# Designing a nanobody against elicitin

The target is elicitin from Lagenidium giganteum: MKLSVVTFAAIGLMASGIHAWSEEPCVFFERNKITRALTKLWGNSDVVACSNDSGYDITTASAGPTDEQLRNMCELDACKRVIKFIVSKDLPDCVFTTPSGVAKNMKGEAADFGPTCDALK

The starting nanobody, numbered sequentially along its chain: QVQLQESGGGLVQPGGSLRLSCAASGDTSNILAMGWYRQSPGKQRELVATIITDEGTYHVYSVKGRFTISRENAKNAWYLQMNSLKPEDTGVYYCHAFFDINANSWGQGTQVTVSS

The predicted pose of the binder on its target:
């Protein structure tokens, strides 16, 4: 089941990341800032709990969560605290490309988590 | 690019000990986190222990007090000391290195079997 708000915003408009999020590649300084934030997540008890209970490990995953994993994350306080932490880092608004070729905007994905979970209710 | 090779796995009786070694080759100057994961039959890969480098300071995390991760400063190697092993510790153990948001390296894995 596809539950992304992005799907509704694609009515003749731009594709990924509704209007708020950049599609520009992360430059060196931006990549470093994101990398330092991710380093803080290793060993974090909320990250471990979120990974175990949702099936999605944000520190090692090469793609976004599946719909089922996302639903599970929306119901888990540990996952919500991890997302709140990431949002608090005020990460750069830019995209990096995963090994699978998928462009990701970590700032945007974290910021959209709450609205996405609300849409699933 | 960094290549990782595990060693030290094997068969051990409950209550025994094993020391796993991870040797890293290639450009290791930018490793920010290094660690060990395990995958038990029918389960997803899970973190066991990690050392995180933050501004020249090392921070150590281990899921169990029976397991200790360590690094040799002059070598591109880190270790997992596993004591008081239980049958539930059986699985494939992978070493891991994190360098950048898209730059993770994994070893091929070493089997640990805890059985009478």
């Amino acid at each position: 089941m596809k539950l992304s708000v992005v799907t509704f915003a694609a009515i003749g408009l731009m594709a990924s990341g509704i209007h708020a999020w950049s599609e520009e590649p992360c430059v060196f300084f931006e990549r470093n800032k994101i990398t330092r934030a991710l380093t803080k997540l290793w060993g974090n008890s909320d990250v471990v709990a979120c990974s175990n209970d949702s099936g999605y490990d944000i520190t090692t995953a090469s793609a976004g969560p599946t719909d089922e994993q996302l639903r599970n994350m929306c119901e888990l306080d540990a996952c919500k605290r991890v997302i709140k932490f990431i949002v608090s880092k005020d990460l750069p608004d830019c995209v990096f490309t995963t090994p699978s070729g998928v462009a990701k905007n970590m700032k945007g994905e974290a910021a959209d988590f709450g609205p996405t979970c609300d849409a699933l209710k | 690019q960094v290549q990782l090779q595990e060693s030290g796995g094997g068969l051990v009786q409950p209550g025994g000990s094993l020391r796993l070694s991870c040797a890293a080759s290639g450009d290791t100057s930018n490793i920010l986190a290094m660690g060990w994961y395990r995958q038990s039959p029918g389960k997803q890969r899970e973190l066991v222990a990690t050392i995180i480098t933050d501004e020249g300071t090392y921070h150590v995390y281990s899921v169990k007090g029976r397991f200790t991760i360590s690094r040799e400063n002059a070598k591109n190697a880190w270790y997992l000391q596993m004591n008081s092993l239980k049958p539930e510790d059986t699985g494939v153990y992978y070493c891991h290195a994190f360098f950048d948001i898209n730059a993770n390296s994994w070893g091929q894995g070493t089997q640990v079997t805890v059985s009478s």

All structures and binding outcomes here are computational predictions, and none has been measured.

## Candidate 1: p.Ile101Val

The sequence containing p.Ile101Val is predicted to bind more tightly than the starting design. In the binder's CDR3 loop, Ile101 rests against target Arg31, Ile34, Thr35, Leu38 and Phe96, with a backbone hydrogen bond to Thr35. Valine, one carbon smaller, keeps all of this.

Nearby, binder Asp100 settles against target Thr35 and binder Asn102 gains a hydrogen bond to target Arg31, while binder His96 loses target Trp42. The smaller side chain may let the loop seat better. This candidate becomes the current lead.

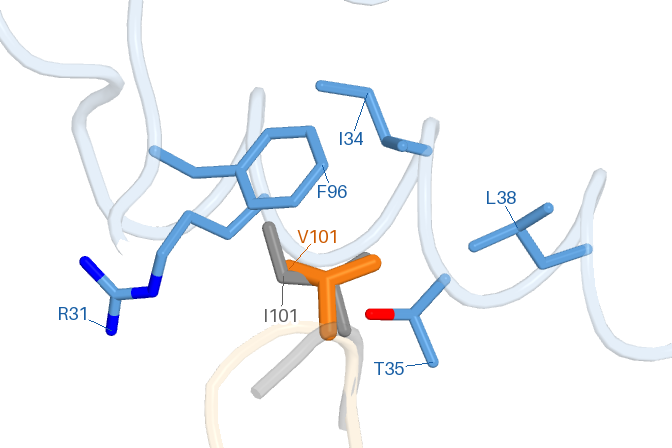
The p.Ile101Val site, with the old side chain in gray, the new one in orange, and target Arg31, Ile34, Thr35, Leu38 and Phe96 in blue. Only one of the repeated predictions is pictured each time, with dashes for its possible hydrogen bonds; the text goes by what most predictions agree on, which may be fewer bonds.

## Candidate 2: p.Phe98Leu and p.Val101Leu

Consider p.Phe98Leu with p.Val101Leu. Relative to the current lead, predicted affinity is sharply lowered. In the lead's CDR3, Phe98 lies against target Thr35 and Trp42, and Val101 meets the patch around target Ile34 and Phe96. The candidate cannot be placed reliably on the target. Both positions stay hydrophobic, which suggests that shape matters, though neither mutation can be blamed alone.

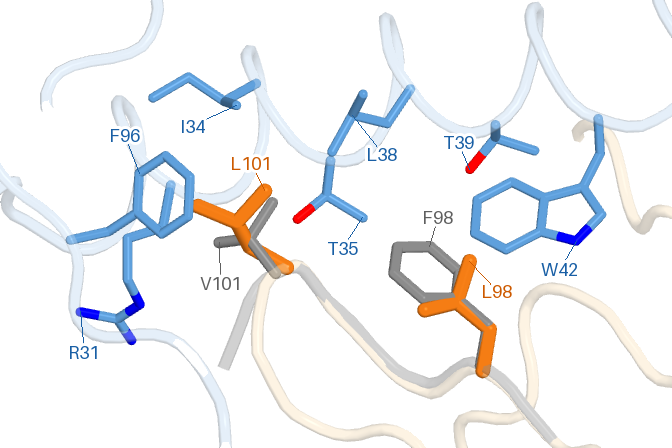
Mutations p.Phe98Leu and p.Val101Leu, overlaid on the earlier pose near target Ile34, Thr35, Trp42 and Phe96.

## Candidate 3: p.Asn102Ser and p.Asn104His

What p.Asn102Ser and p.Asn104His do to predicted binding is strengthen it. In CDR3, Ser102 keeps asparagine's hydrogen bond to the backbone of target Thr97 but drops the one to Arg31. Binder His104 retains the contact with target Pro99 and also reaches Trp42, which binder His96 touches again. A ring at 104 plausibly suits these target rings, but the mutations are not tested separately. Both are carried forward.

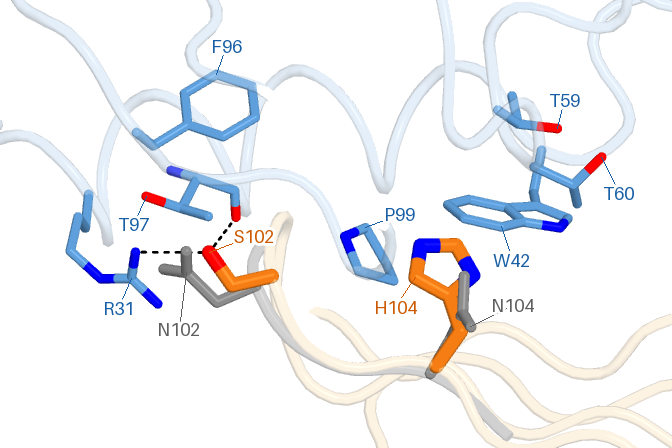
Mutations p.Asn102Ser and p.Asn104His beside target Arg31, Trp42, Thr97 and Pro99.

## Candidate 4: p.Asp100Glu and p.Ser102Ile

The sequence containing p.Asp100Glu and p.Ser102Ile is expected to bind more loosely than the current lead. Binder Asp100 sits against target Thr35, whereas the longer glutamate only grazes Arg31 and Thr35. Binder Ile102 meets target Arg31 and Phe96, but its side chain cannot hydrogen-bond to the Thr97 backbone. The new packing apparently fails to repay these losses, and the lead stands.

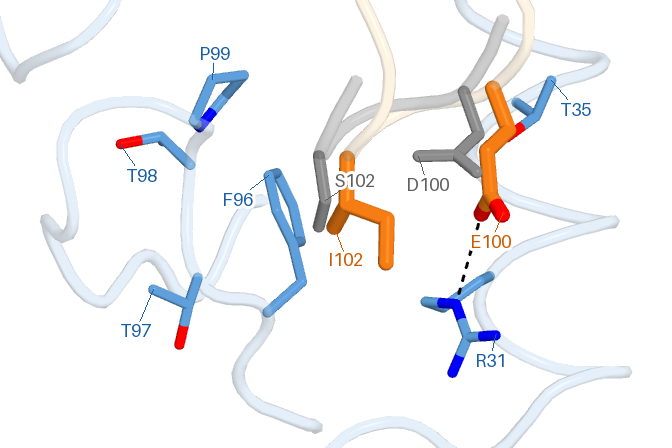
Mutations p.Asp100Glu and p.Ser102Ile beside target Arg31, Thr35, Phe96 and Thr97.

## Candidate 5: p.His96Tyr and p.Val101Ala

Consider p.His96Tyr with p.Val101Ala. Computed affinity falls far below that of the current lead, and no dependable complex emerges. In the lead's CDR3, His96 touches target Trp42, and Val101 contacts target Ile34, Thr35 and Phe96. Tyrosine may crowd the tryptophan, alanine may leave a gap, or both.

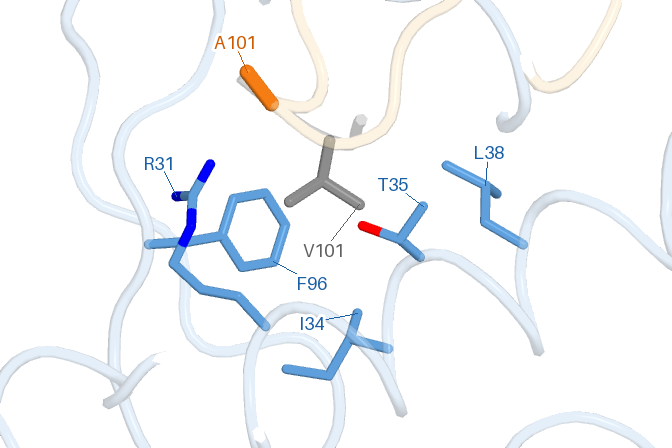
Mutation p.Val101Ala, overlaid on the earlier pose near target Ile34, Thr35 and Phe96.

## Candidate 6: p.Leu32Ile and p.Val101Thr

What p.Leu32Ile and p.Val101Thr do to modelled binding is weaken it greatly, leaving the binder's position uncertain. In the current lead, CDR1 residue Leu32 only brushes target Thr35 and Thr39. Threonine at binder position 101 resembles valine in shape but would bring a hydroxyl toward nonpolar target Ile34 and Phe96. Burying that group could be costly, although the CDR1 mutation may contribute too.

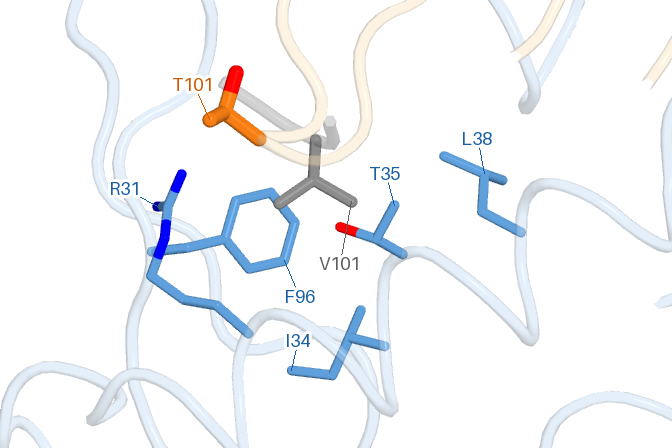
Mutation p.Val101Thr, overlaid on the earlier pose near target Ile34, Leu38 and Phe96.

## Candidate 7: p.Ile52Tyr and p.Glu55Pro

The sequence containing p.Ile52Tyr and p.Glu55Pro is predicted to bind far more loosely. In the current lead's CDR2, Ile52 lies against target Thr39 and Trp42, while Glu55 scarcely reaches target Arg36. The candidate gives no trustworthy contacts to compare. Tyrosine could be too bulky here, and proline could distort the loop by restricting its backbone.

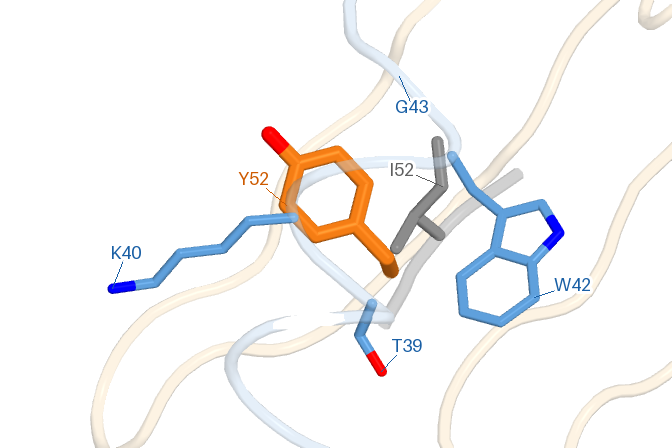
Mutation p.Ile52Tyr beside target Thr39, Lys40, Trp42 and Gly43.

## Candidate 8: p.Leu32Ile and p.Phe98Asn

Consider p.Leu32Ile with p.Phe98Asn. Relative to the current lead, predicted affinity is lowered. Binder Phe98 spans target Thr35, Leu38, Thr39 and Trp42 along one helix, whereas asparagine merely skims the threonines. The binder shifts, and its Ile32 now presses against target Asn32, Thr35 and Arg36.

Binder Leu47, Ile52 and Thr53 also gain contacts, but binder Ala33 and Thr50 lose target Trp42, and binder Tyr37 loses target Thr60. New contacts elsewhere seem a poor substitute for enclosing the tryptophan.

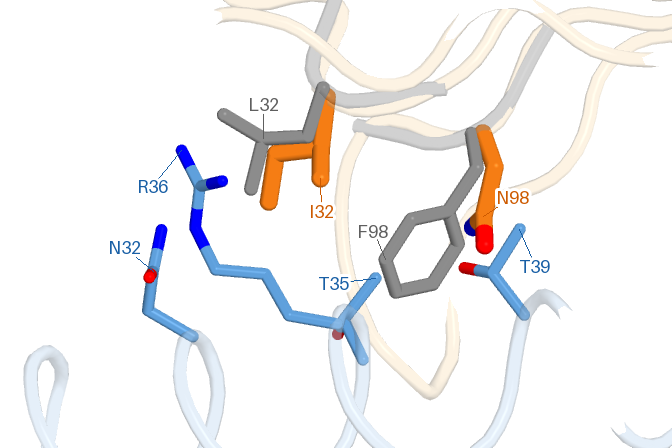
Mutations p.Leu32Ile and p.Phe98Asn near target Asn32, Thr35, Arg36 and Thr39, with the old binder overlaid on the new pose.

## Candidate 9: p.Phe98Asp

What p.Phe98Asp does to computed binding is weaken it severely, with no convincing bound arrangement. This lone mutation isolates position 98. It removes the binder ring that covers target Thr35, Leu38, Thr39 and Trp42 and substitutes a short, charged side chain. Lost packing and the cost of stripping water from a carboxylate are the likely causes.

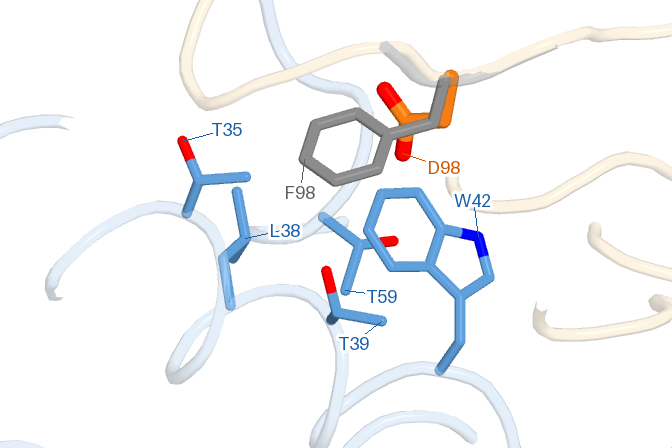
Mutation p.Phe98Asp, overlaid on the earlier pose near target Thr35, Leu38, Thr39 and Trp42.

## Candidate 10: p.Thr53Arg and p.Asp100Gly

The sequence containing p.Thr53Arg and p.Asp100Gly is expected to bind much more loosely, and its placement is unresolved. In the current lead, CDR2 residue Thr53 lightly touches target Thr39, and binder Asp100 leans on target Thr35. Arginine adds bulk and positive charge near a helix bearing target Arg36 and Lys40, while glycine may loosen CDR3. Either could be responsible.

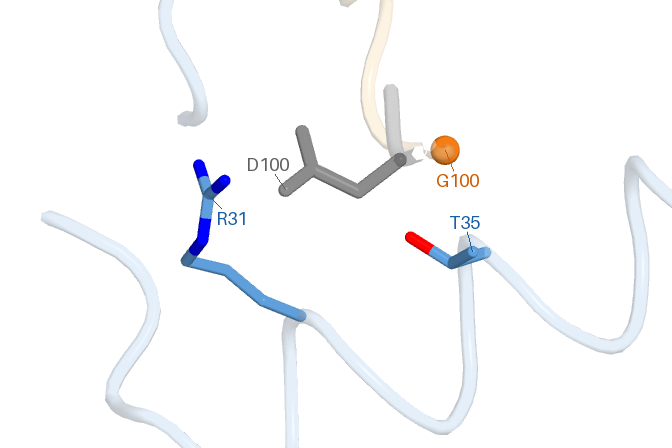
Mutation p.Asp100Gly, overlaid on the earlier pose near target Arg31 and Thr35.

## Candidate 11: p.Phe98Trp and p.Ser102Asn

Consider p.Phe98Trp with p.Ser102Asn. Predicted affinity drops far below the current lead's, with no reliable binding geometry. Asparagine at binder position 102 hydrogen-bonds to the target Thr97 backbone in earlier designs, just as serine does. Suspicion therefore falls more on tryptophan, which may not fit phenylalanine's place beside target Leu38 and Trp42, though the pair does not prove it.

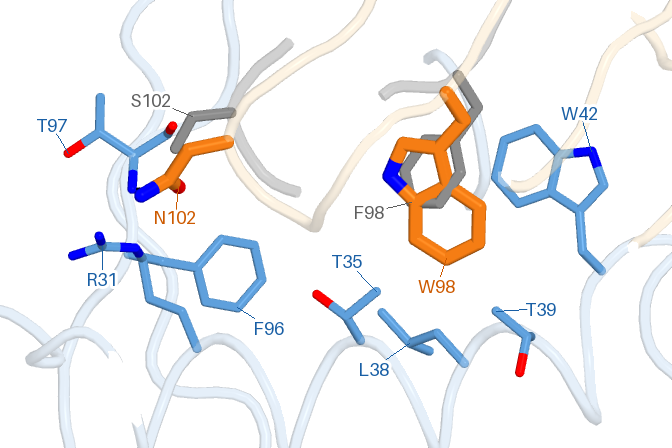
Mutations p.Phe98Trp and p.Ser102Asn beside target Thr35, Leu38, Trp42 and Thr97.

## Candidate 12: p.Thr53Asp and p.Ser102Tyr

Together, p.Thr53Asp and p.Ser102Tyr greatly weaken modelled binding. Binder Asp53 gives up threonine's faint contact with target Thr39. Binder Tyr102 loses the hydrogen bond to target Thr97 and lies against target Ala61 instead. The binder moves, parting its Tyr37 and Thr50 from target Trp42 and breaking the salt bridge from its Asp54 to target Lys40. Tyrosine may be too large for serine's site, but the added charge could also matter.

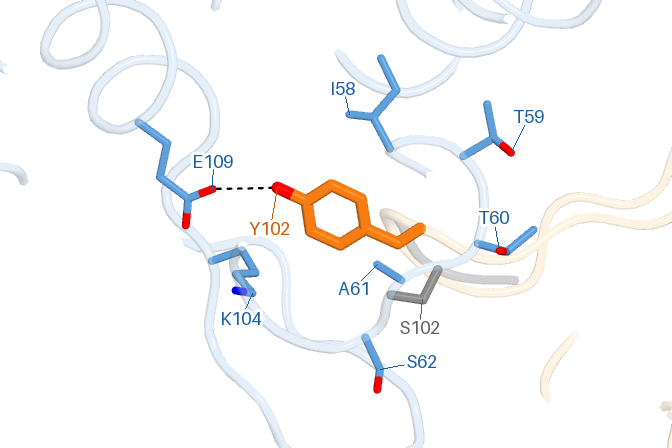
Mutation p.Ser102Tyr near target Thr59, Thr60, Ala61 and Ser62, with the old binder overlaid on the new pose.

## Candidate 13: p.Tyr58Phe

The sequence containing p.Tyr58Phe is predicted to bind about as tightly as the current lead. Neither ring at this CDR2 position makes lasting contact with the target, which probably explains why removing the hydroxyl matters so little. The lead is unchanged.

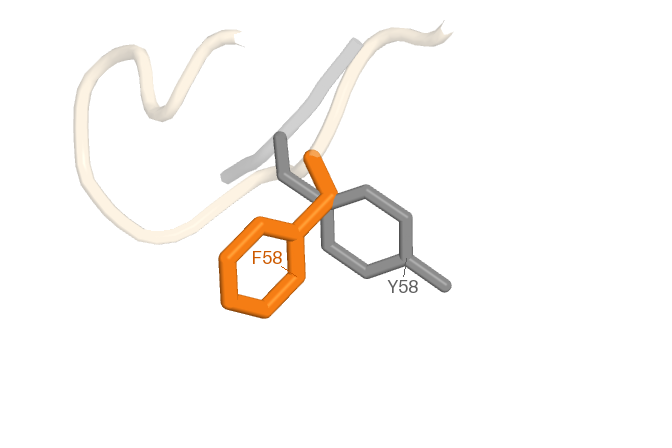
Mutation p.Tyr58Phe, with no target residue close enough to draw.

## Candidate 14: p.Phe99Leu

Consider p.Phe99Leu. Computed affinity is neither appreciably raised nor lowered, so the current lead stays. Both side chains at this CDR3 position only graze target Thr35. Binder His96 and His104 lose contact with target Trp42, and binder Phe98 with target Leu38, suggesting that these particular contacts are not essential.

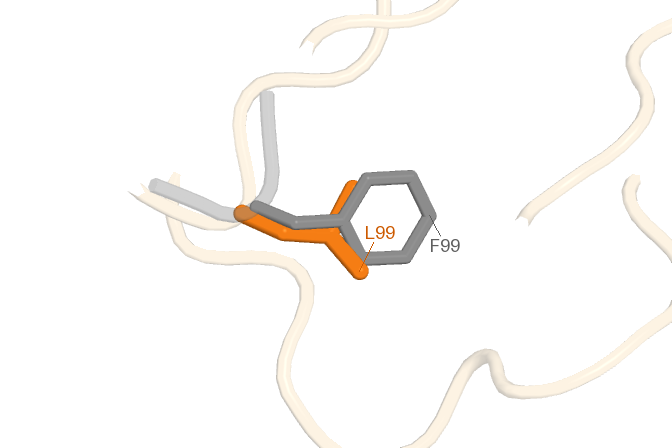
Mutation p.Phe99Leu, with no target residue near enough to show.

## Candidate 15: p.Phe99Asn and p.Ser102Asp

What p.Phe99Asn and p.Ser102Asp do to predicted binding is weaken it drastically, and no credible complex results. Unlike binder Ser102, aspartate cannot donate a side-chain hydrogen bond, so it may lose the link to the target Thr97 backbone. Binder Phe99 hardly meets target Thr35, but a polar replacement might disturb the loop in a way that leucine does not.

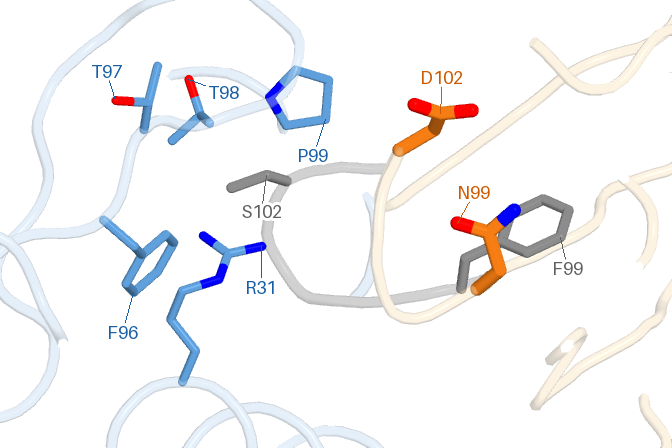
Mutations p.Phe99Asn and p.Ser102Asp, overlaid on the earlier pose near target Arg31, Phe96 and Thr97.

## Candidate 16: p.Ala33Val and p.Tyr58Phe

The sequence containing p.Ala33Val and p.Tyr58Phe is predicted to bind more tightly than the current lead. In CDR1, Ala33 touches target Trp42, and the larger valine reaches Thr39 as well. Binder Phe58 now meets target Gly43 and Val48, where tyrosine has no stable contact.

Binder Leu32 settles against target Thr39 and binder Val60 against target Val48, while binder Tyr61 leaves target Gly43. The salt bridge to target Lys40 passes from binder Asp54 to Glu55. Since p.Tyr58Phe alone is neutral, the gain appears to need Val33, perhaps through snugger packing, either by itself or with Phe58. Both mutations are carried forward.

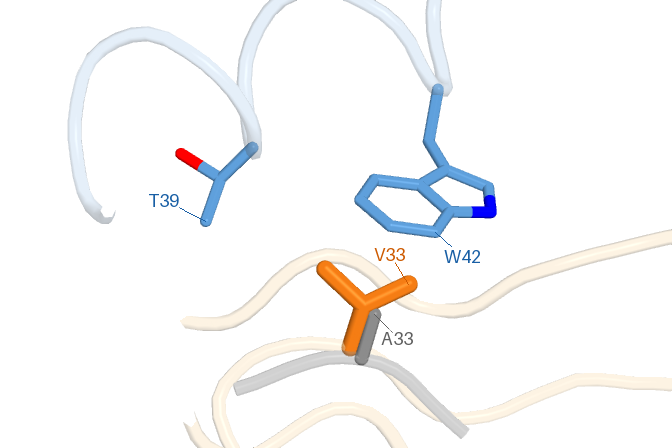
Mutation p.Ala33Val beside target Thr39 and Trp42.

## Candidate 17: p.Phe98Asn and p.Ser102Arg

Consider p.Phe98Asn with p.Ser102Arg. Relative to the current lead, expected affinity is greatly lowered, and the binder finds no well-defined position. Asparagine removes the ring that covers the target helix from Thr35 to Trp42. Arginine replaces a serine hydrogen-bonded to target Arg31 and the Thr97 backbone, and may both crowd the site and repel Arg31.

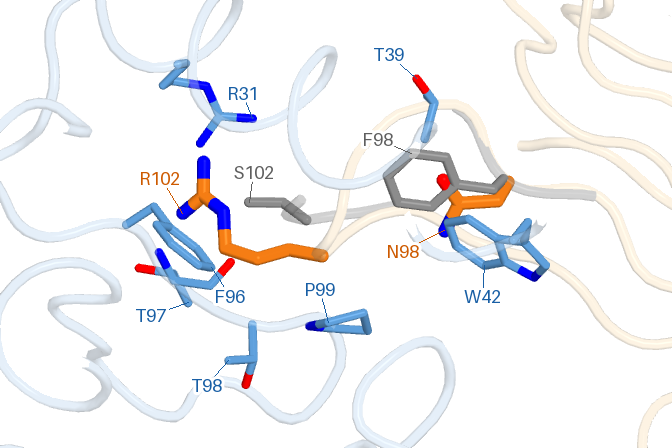
Mutations p.Phe98Asn and p.Ser102Arg, overlaid on the earlier pose near target Arg31, Thr39, Trp42 and Thr97.

## What this target wants from a binder

The best design overall is candidate 16, carrying p.Ala33Val, p.Tyr58Phe, p.Ile101Val, p.Asn102Ser and p.Asn104His. It is predicted to bind far better than the starting design, with a confidently modelled interface.

Its sequence is: QVQLQESGGGLVQPGGSLRLSCAASGDTSNILVMGWYRQSPGKQRELVATIITDEGTFHVYSVKGRFTISRENAKNAWYLQMNSLKPEDTGVYYCHAFFDVSAHSWGQGTQVTVSS

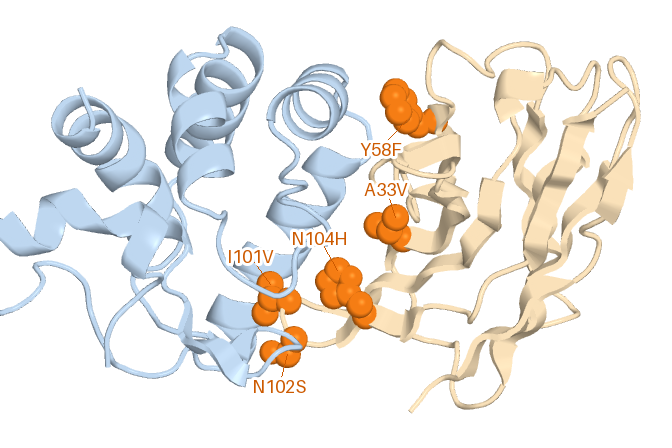
The whole final complex, with the target in pale blue, the binder in pale orange, and side chains that differ from the start as orange spheres.

The predictions favor a binder that surrounds target Trp42 and covers the adjoining helix face. Binder Phe98 is central, since every candidate replacing it fares worse, although only aspartate is tested alone. Binder Val33, Tyr37, Thr50, Ile52, His96 and His104 complete the enclosure with branched side chains and rings.

Along CDR3, the predictions favor compact, hydrophobic valine at 101 against target Ile34, Thr35 and Phe96, a small hydrogen-bonding serine at 102 for the target Thr97 backbone, and aspartate at 100 beside target Arg31. Elsewhere, binder Phe58 and Val60 offer nonpolar surface to target Val48, an acidic CDR2 residue pairs with target Lys40, and framework Tyr37 and Trp106 cover target Thr60. Binder position 99 tolerates leucine.

The predictions argue against aspartate at 98. With the caution that paired mutations demand, they also disfavor leucine, asparagine or tryptophan there, leucine, alanine or threonine at 101, bulky or charged residues at 102, and tyrosine at 52 or 96.